# Minibinder variants against a bacterial L,D-transpeptidase domain

The starting design was a 65-residue helical minibinder modelled against a bacterial L,D-TPase catalytic domain-containing protein.

Target sequence: MPARAQAVAAEVGDSGAEVARVRVEKAARRVILLDAEGRPLRVFTDIQLGPAPTGPKHFEGDGRTPEGHYTIDHGNPASAYHLSLHISYPDAADRAYAAAAGRAPGGQIFLHGQPNGFGPLRAPGDWTEGCIALKNSEIEEIWQRVGDGTPIDIVP

Starting design: HLTPEEKQALRSVVREMRSKGPAMKRAMAKIVAPLVKNDEEFYQDLLRLADPSFARNLREARAAL

Co-folded model of the target and the binder:
């Protein structure tokens, strides 16, 4: 049992079903955990993005969230935002696109929680720099169910 | 209006900013400023708790609202 990928007895619902991939729907403001057949196991709503929530990320500092097919490749349990799961932006195509424009593609795009110390507060609006923010309980659930190497698709 | 628990959480966040680097302070000021925009007394309380650089960031973020 991967320590991060499986909850012990504390969770209810579809916690026994294996998550095969994650989908982020930017316009709908949803993160969806999917099984191997593409069926939704869990839906998180009202996710928060950055100051430019429409359109794919192309460059460092553009405030956009990537669109494309990526991997959740490692986690940080000591995050400034509770827990963070890294998304593999930029890929080779992203790097080539930015290089053709003479610019950096950026990086450090995560699924994460709320700022540490916020207790009952939620940061207002679209407050990230292009990362995808959830409630602390929601990133905790994703942390426990989603292992390193899980595909993540980010769509408009 | 923020509850007493929410205000206490923000005071704790502001105290912690002394140990953070410039980028984190700027980011947190942008998050905190809108939360206190309608409570002038509490905003001034947070400025008094903040280290000088975070206080400056918080004033700048407030002015940009």
């Amino acid at each position: 049992m991967p320590a991060r990928a499986q909850a012990v007895a504390a969770e209810v619902g579809d916690s026994g079903a294996e998550v095969a991939r994650v989908r982020v729907e930017k316009a709908a403001r949803r993160v969806i955990l999917l099984d191997a057949e593409g069926r939704p196991l869990r839906v998180f709503t009202d996710i928060q993005l950055g100051p430019a929530p429409t359109g794919p990320k192309h460059f460092e500092g553009d405030g956009r969230t990537p669109e494309g097919h990526y991997t959740i490749d490692h986690g940080n349990p000591a995050s400034a935002y509770h827990l963070s799961l890294h998304i593999s932006y930029p890929d080779a195509a992203d790097r080539a696109y930015a290089a053709a424009a003479g610019r950096a593609p950026g990086g450090q795009i995560f699924l994460h929680g709320q700022p540490n110390g916020f207790g009952p507060l939620r940061a207002p609006g679209d407050w990230t720099e292009g990362c995808i923010a959830l409630k602390n309980s929601e990133i905790e659930e994703i942390w426990q169910r989603v292992g390193d190497g899980t595909p993540i698709d980010i769509v408009p | 209006h923020l509850t007493p628990e929410e205000k206490q959480a923000l005071r704790s966040v502001v105290r912690e900013m002394r140990s953070k680097g410039p980028a984190m302070k700027r980011a947190m000021a942008k998050i905190v400023a809108p939360l206190v925009k309608n409570d002038e007394e509490f905003y001034q309380d947070l400025l008094r708790l903040a280290d000088p650089s975070f206080a400056r960031n918080l004033r700048e973020a407030r002015a940009a609202l």

Two binder helices lay against a patch of target loops. On helix 1, Glu6, Ala9, Leu10 and Val13 covered target Gly117, Phe118 and Leu121. On helix 2, Met28, Ile31, Pro34 and Leu35 covered target Pro115, Phe118, Ala123, Pro124 and Trp127.

Each design was made from the best one so far, called the parent, and compared with it. All structures, and all gains and losses in binding, were computational estimates rather than measurements.

## L10M

Binder Leu10, which rested against target Phe118 and Leu121, became methionine. The predicted verdict was a greatly impaired binder. The design could not be placed reliably on the target, so its contacts were unknown. The longer, more flexible methionine may have fitted less snugly than branched leucine.

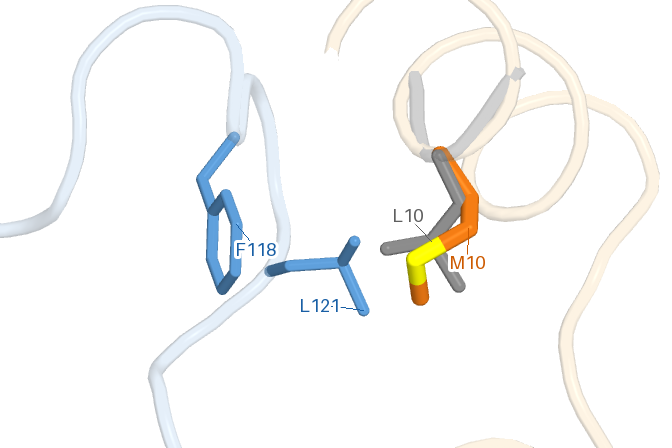
L10M laid onto the parent's pose, with the old side chain in gray, the new one in orange, and target Phe118 and Leu121 in blue. These views use one predicted model apiece and draw its polar contacts as dashes; only those that persist from model to model count as bonds in the text.

## L10F

The same leucine, beside target Phe118 and Leu121, was changed to phenylalanine. This mutation was predicted to weaken binding severely. No dependable binding mode emerged. Since both replacements were hydrophobic, shape probably mattered here as well as oiliness.

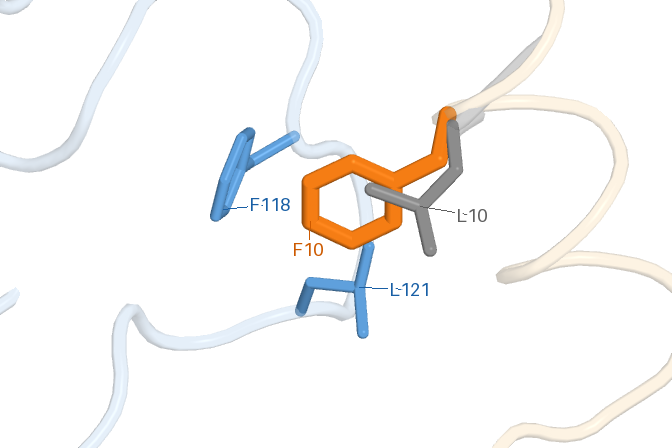
L10F overlaid on the parent's pose, with target Phe118 and Leu121.

## E6V

Binder Glu6, early in helix 1 and in contact with target Leu121, became valine. A large impairment was the predicted result, and the binder's position was left uncertain. Valine is shorter and less suited to a helix than glutamate, and either property could have contributed.

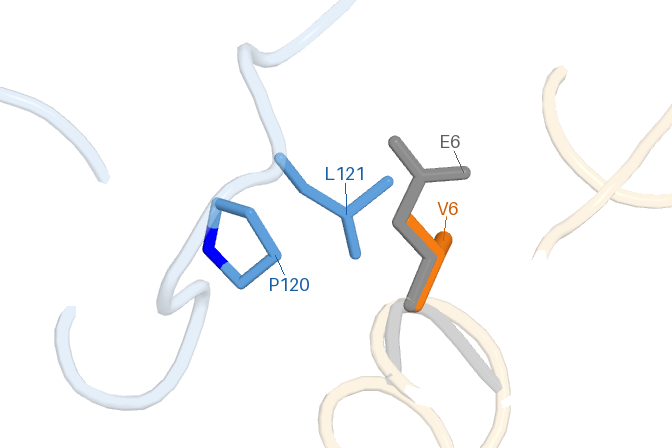
E6V overlaid on the parent's pose, with target Pro120 and Leu121.

## E6W

Tryptophan next replaced binder Glu6 at its contact with target Leu121. With this mutation, affinity was expected to fall steeply. The modelled complex was too uncertain to interpret, although the ring may have been too bulky or the lost charge useful.

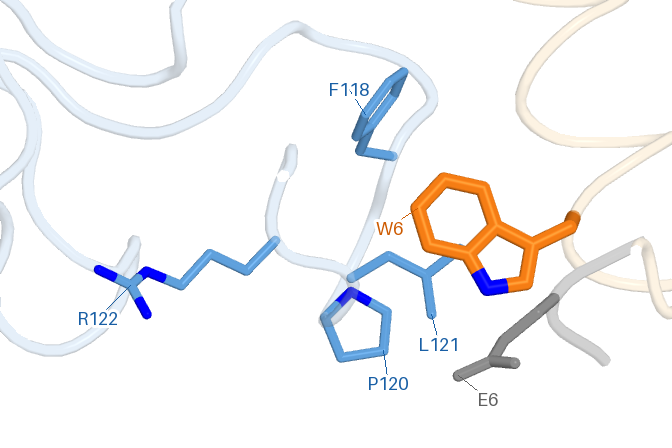
E6W with target Phe118, Pro120, Leu121 and Arg122.

## A9M

Binder Ala9, whose methyl group touched target Phe118, was lengthened to methionine. The computed verdict was a much poorer binder, with no trustworthy placement. A long, unbranched side chain may have been hard to accommodate between helix 1 and the target loop.

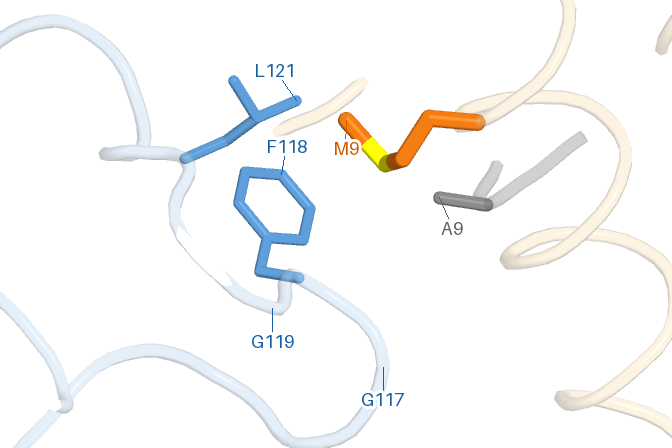
A9M with target Gly117, Phe118, Gly119 and Leu121.

## L35Q

Binder Leu35 on helix 2, which lay against target Phe118 and Pro124, became glutamine. The mutation greatly weakened predicted binding, and the design found no convincing seat. A polar amide would probably shed water at this nonpolar patch without gaining enough in return.

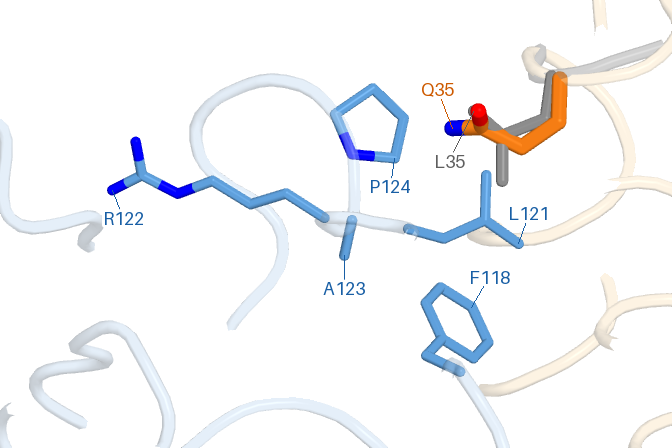
L35Q overlaid on the parent's pose, with target Phe118 and Leu121 through Pro124.

## V13Y

Tyrosine replaced binder Val13, which sat against target Gly117 and Phe118. The prediction was a severe impairment, with no reliable contacts to inspect. Packing against glycine means approaching the target's backbone, which may have left little room for an aromatic ring.

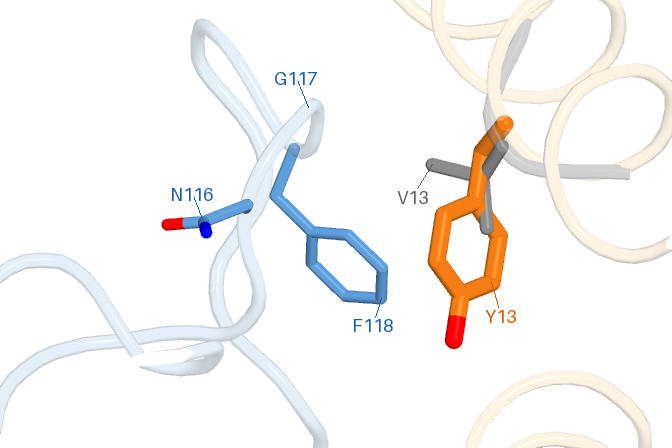
V13Y overlaid on the parent's pose, with target Asn116, Gly117 and Phe118.

## M24E

Binder Met24 on helix 2, which only grazed target Ala80 and Tyr81, became glutamate. Affinity was expected to fall with this change, and the binding mode was unresolved. So faint an original contact did not explain the loss.

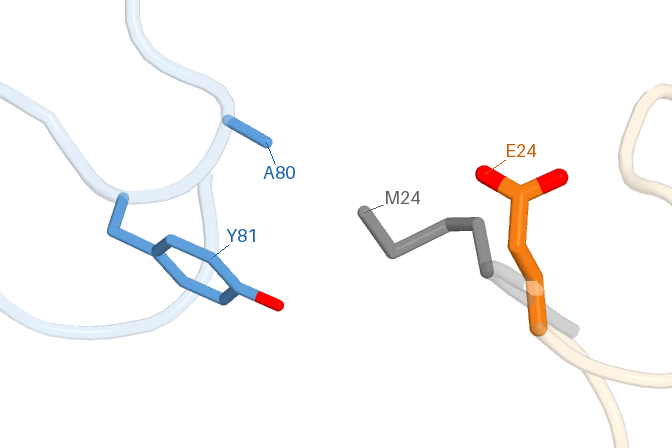
M24E with target Ala80 and Tyr81.

## A27H

Binder Ala27 on helix 2, which had no consistent contact with the target, became histidine. The predicted verdict was an improved binder, and this design became the parent.

His27 hydrogen-bonded to target Tyr81 and Glu129 and packed against Trp127 and Glu129. Its ring apparently spanned a gap that alanine could not, offering nitrogens to polar partners and a flat surface to the tryptophan.

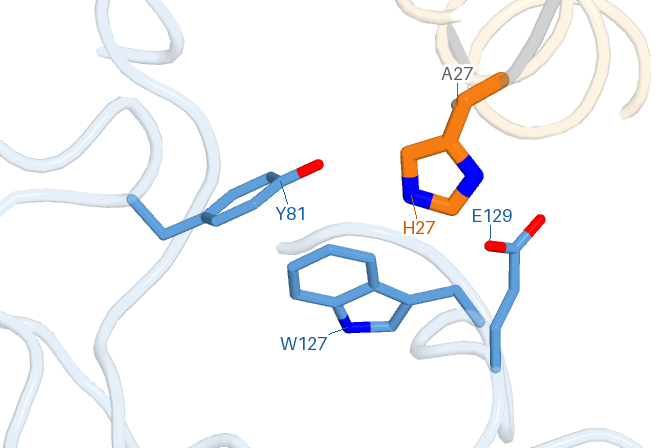
A27H with target Tyr81, Trp127 and Glu129.

## E5G

In the A27H parent, binder Glu5 on helix 1 leaned on target Pro120. Changing it to glycine weakened predicted binding. Gly5 made no lasting contact with the target, so the lost packing was a likely cause, perhaps along with glycine's tendency to loosen a helix.

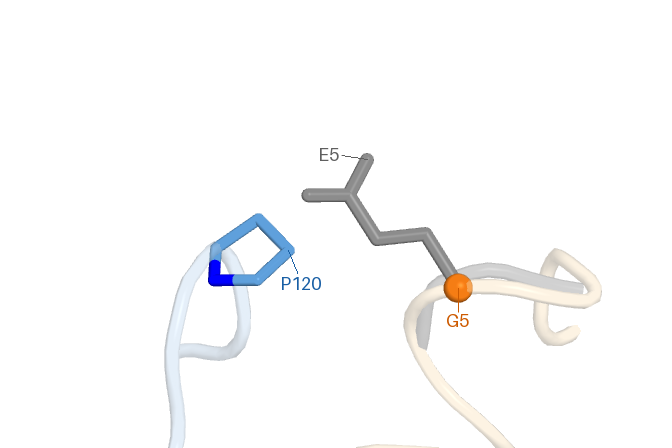
E5G with target Pro120.

## Q8E+L35Y

Binder Gln8, which had no regular target partner, became glutamate, while Leu35, against target Phe118 and Pro124, became tyrosine. The pair was computed to be an impairment.

Glu8 remained unengaged. Tyr35 kept leucine's contacts, reached target Leu121 and hydrogen-bonded to the backbone of Arg122. These added contacts did not account for the decline. Partial burial of the hydroxyl or the new negative charge could have been responsible, but neither mutation was tested alone.

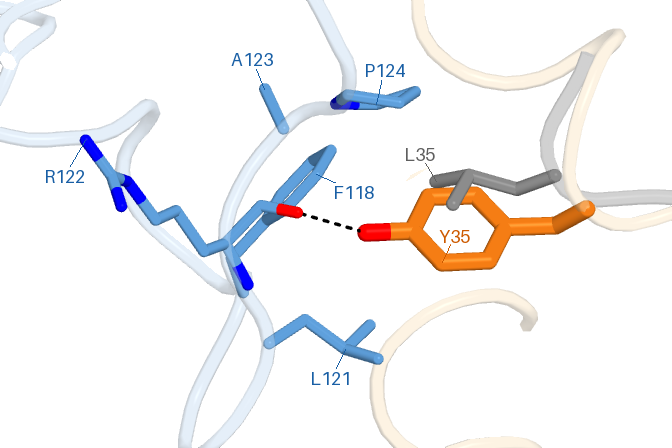
L35Y with target Phe118, Leu121, Arg122, Ala123 and Pro124.

## P34S

Binder Pro34 on helix 2, which packed against target Pro124, was replaced by serine. With serine there, expected affinity fell. Ser34 merely brushed Pro124, and binder Ala9 lost its contact with target Phe118. The proline ring may have both supplied nonpolar surface and helped set how the helices met the target.

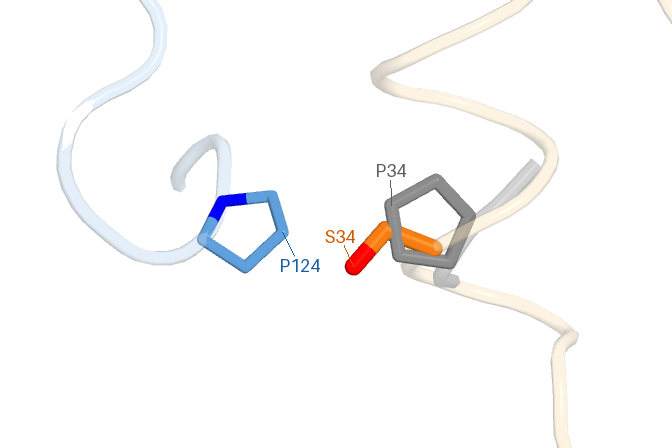
P34S with target Pro124.

## A9I+L35F

Binder Ala9, touching target Phe118, became isoleucine, and Leu35, touching Phe118 and Pro124, became phenylalanine. The computed verdict was a greatly improved binder, and both mutations joined A27H in the parent.

Ile9 contacted target Phe118, Pro120 and Leu121, while Phe35 contacted Phe118, Leu121 and Pro124. Fuller hydrophobic packing from both helices probably outweighed the loss of binder Glu5's contact with target Pro120 and Val13's with Gly117. The gain could not be assigned to either mutation separately.

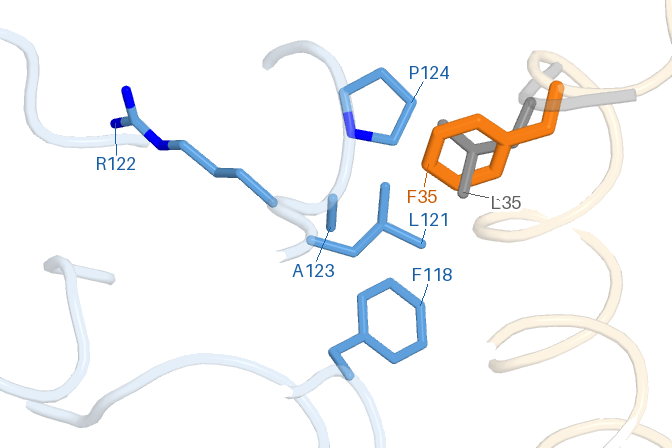
L35F with target Phe118, Leu121, Arg122, Ala123 and Pro124.

## E6T

In the A9I+A27H+L35F parent, binder Glu6 still lay against target Leu121. Replacing it with threonine was predicted to weaken binding. Thr6 kept that contact, so the contacts offered no explanation. Like valine, threonine is uncharged and branches close to the backbone, which may have suited this end of the helix poorly.

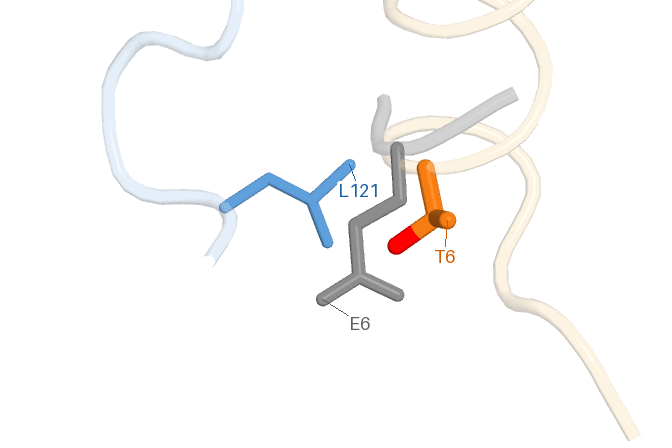
E6T with target Leu121.

## I9N+F35V

Binder Ile9 became asparagine and Phe35 became valine. Between them, the old residues had covered target Phe118, Pro120, Leu121 and Pro124. A major impairment was predicted, and no credible arrangement of the complex was found. Making one side chain polar and the other smaller probably dismantled the hydrophobic packing, though their separate costs were unknown.

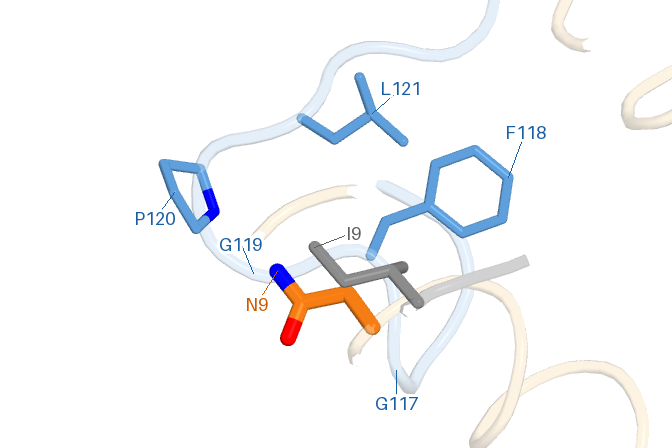
I9N with target Gly117, Phe118, Gly119, Pro120 and Leu121.

## E6D+L10M

Binder Glu6 and Leu10, both against target Leu121 in this parent, became aspartate and methionine. With both mutations, affinity was expected to drop sharply.

Asp6 still touched target Leu121, and Met10 touched Phe118 and Leu121, so the contacts did not reveal why. L10M alone had fared badly in the starting design, making it a plausible cause, but aspartate's low preference for helices could also have contributed.

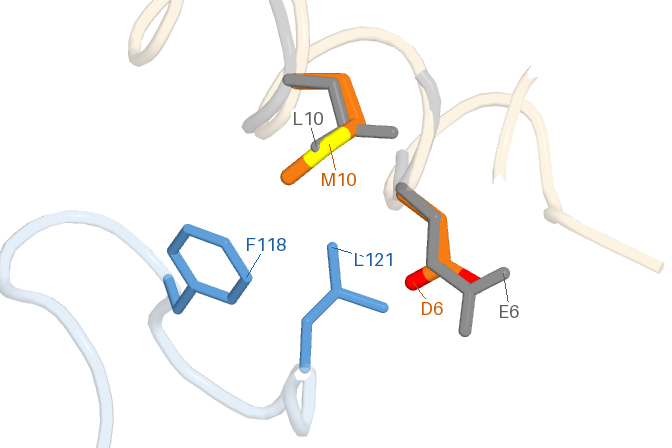
E6D+L10M with target Phe118 and Leu121.

## L10F in the A9I+A27H+L35F parent

Binder Leu10, resting on target Leu121, was again changed to phenylalanine. Predicted binding weakened greatly, and the binder could not be positioned with confidence. The same result in two backgrounds suggested that the rigid ring itself fitted this position poorly.

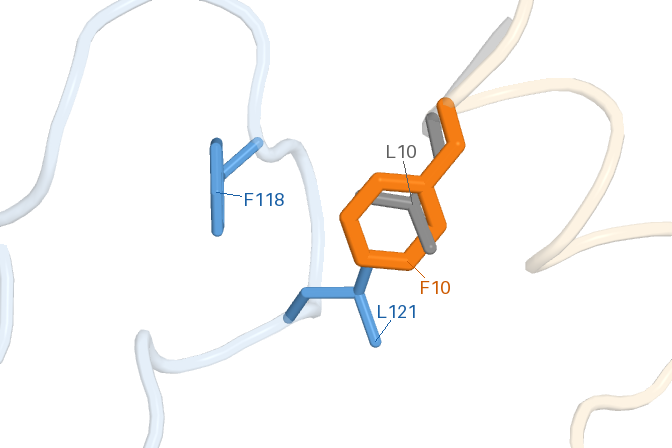
L10F with target Phe118 and Leu121.

## M24Q+M28Y

On helix 2, binder Met24 became glutamine and Met28 became tyrosine. The first had skimmed target Ala80 and Tyr81, and the second had packed against Pro115 and Phe118. The pair was modelled as a large impairment.

Gln24 had no persistent target contact, and Tyr28 kept Pro115 but lost Phe118. Tyrosine may have been unable to follow the surface as methionine did, although a polar residue at position 24 could also have been costly, as M24E suggested.

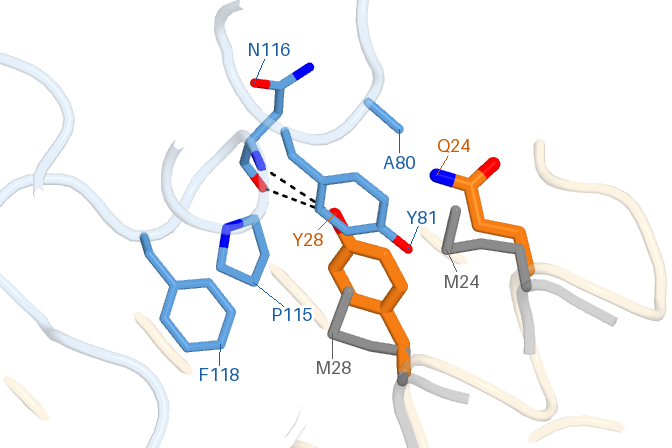
M24Q+M28Y with target Ala80, Tyr81, Pro115, Asn116 and Phe118.

## The best design: A9I+A27H+L35F

The highest-ranked design carried A9I+A27H+L35F. It was predicted to bind far better than the starting design, and its interface was modelled with confidence.

Final sequence: HLTPEEKQILRSVVREMRSKGPAMKRHMAKIVAPFVKNDEEFYQDLLRLADPSFARNLREARAAL

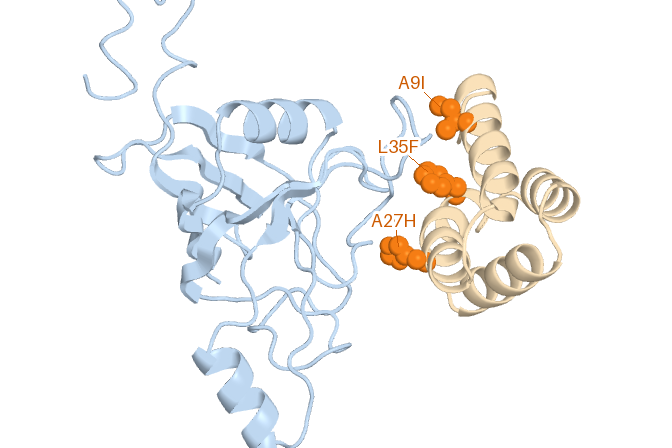
The whole final complex, with the target in pale blue, the binder in pale orange, and the A9I+A27H+L35F side chains as orange spheres.

## What this target wants from a binder

The predictions favored closely fitted hydrophobic side chains around target Phe118, Leu121 and Pro124. Isoleucine at binder position 9 and phenylalanine at 35 did best as a pair, supported by Leu10, Val13, Met28 and Pro34. Binder Ile31 bridged target Phe118, Ala123 and Trp127 but was never varied.

Beside that patch, the predictions favored histidine over alanine at binder position 27. In the final design it packed against target Trp127 and hydrogen-bonded to Glu129, although its earlier bond to Tyr81 was no longer seen. Glutamate remained the preferred residue at binder positions 5 and 6, as did methionine at 24.

The binder changes to avoid, on these predictions, were methionine or phenylalanine at 10, methionine at 9, tyrosine at 13, glutamine at 35, serine at 34, glutamate at 24 and glycine at 5, along with every replacement tried at 6. Q8E+L35Y, I9N+F35V and M24Q+M28Y were disfavored as pairs. Extra bulk or an extra hydrogen bond did not ensure better predicted binding, which appeared to depend on matching each side chain's shape and polarity to its own part of the target loops.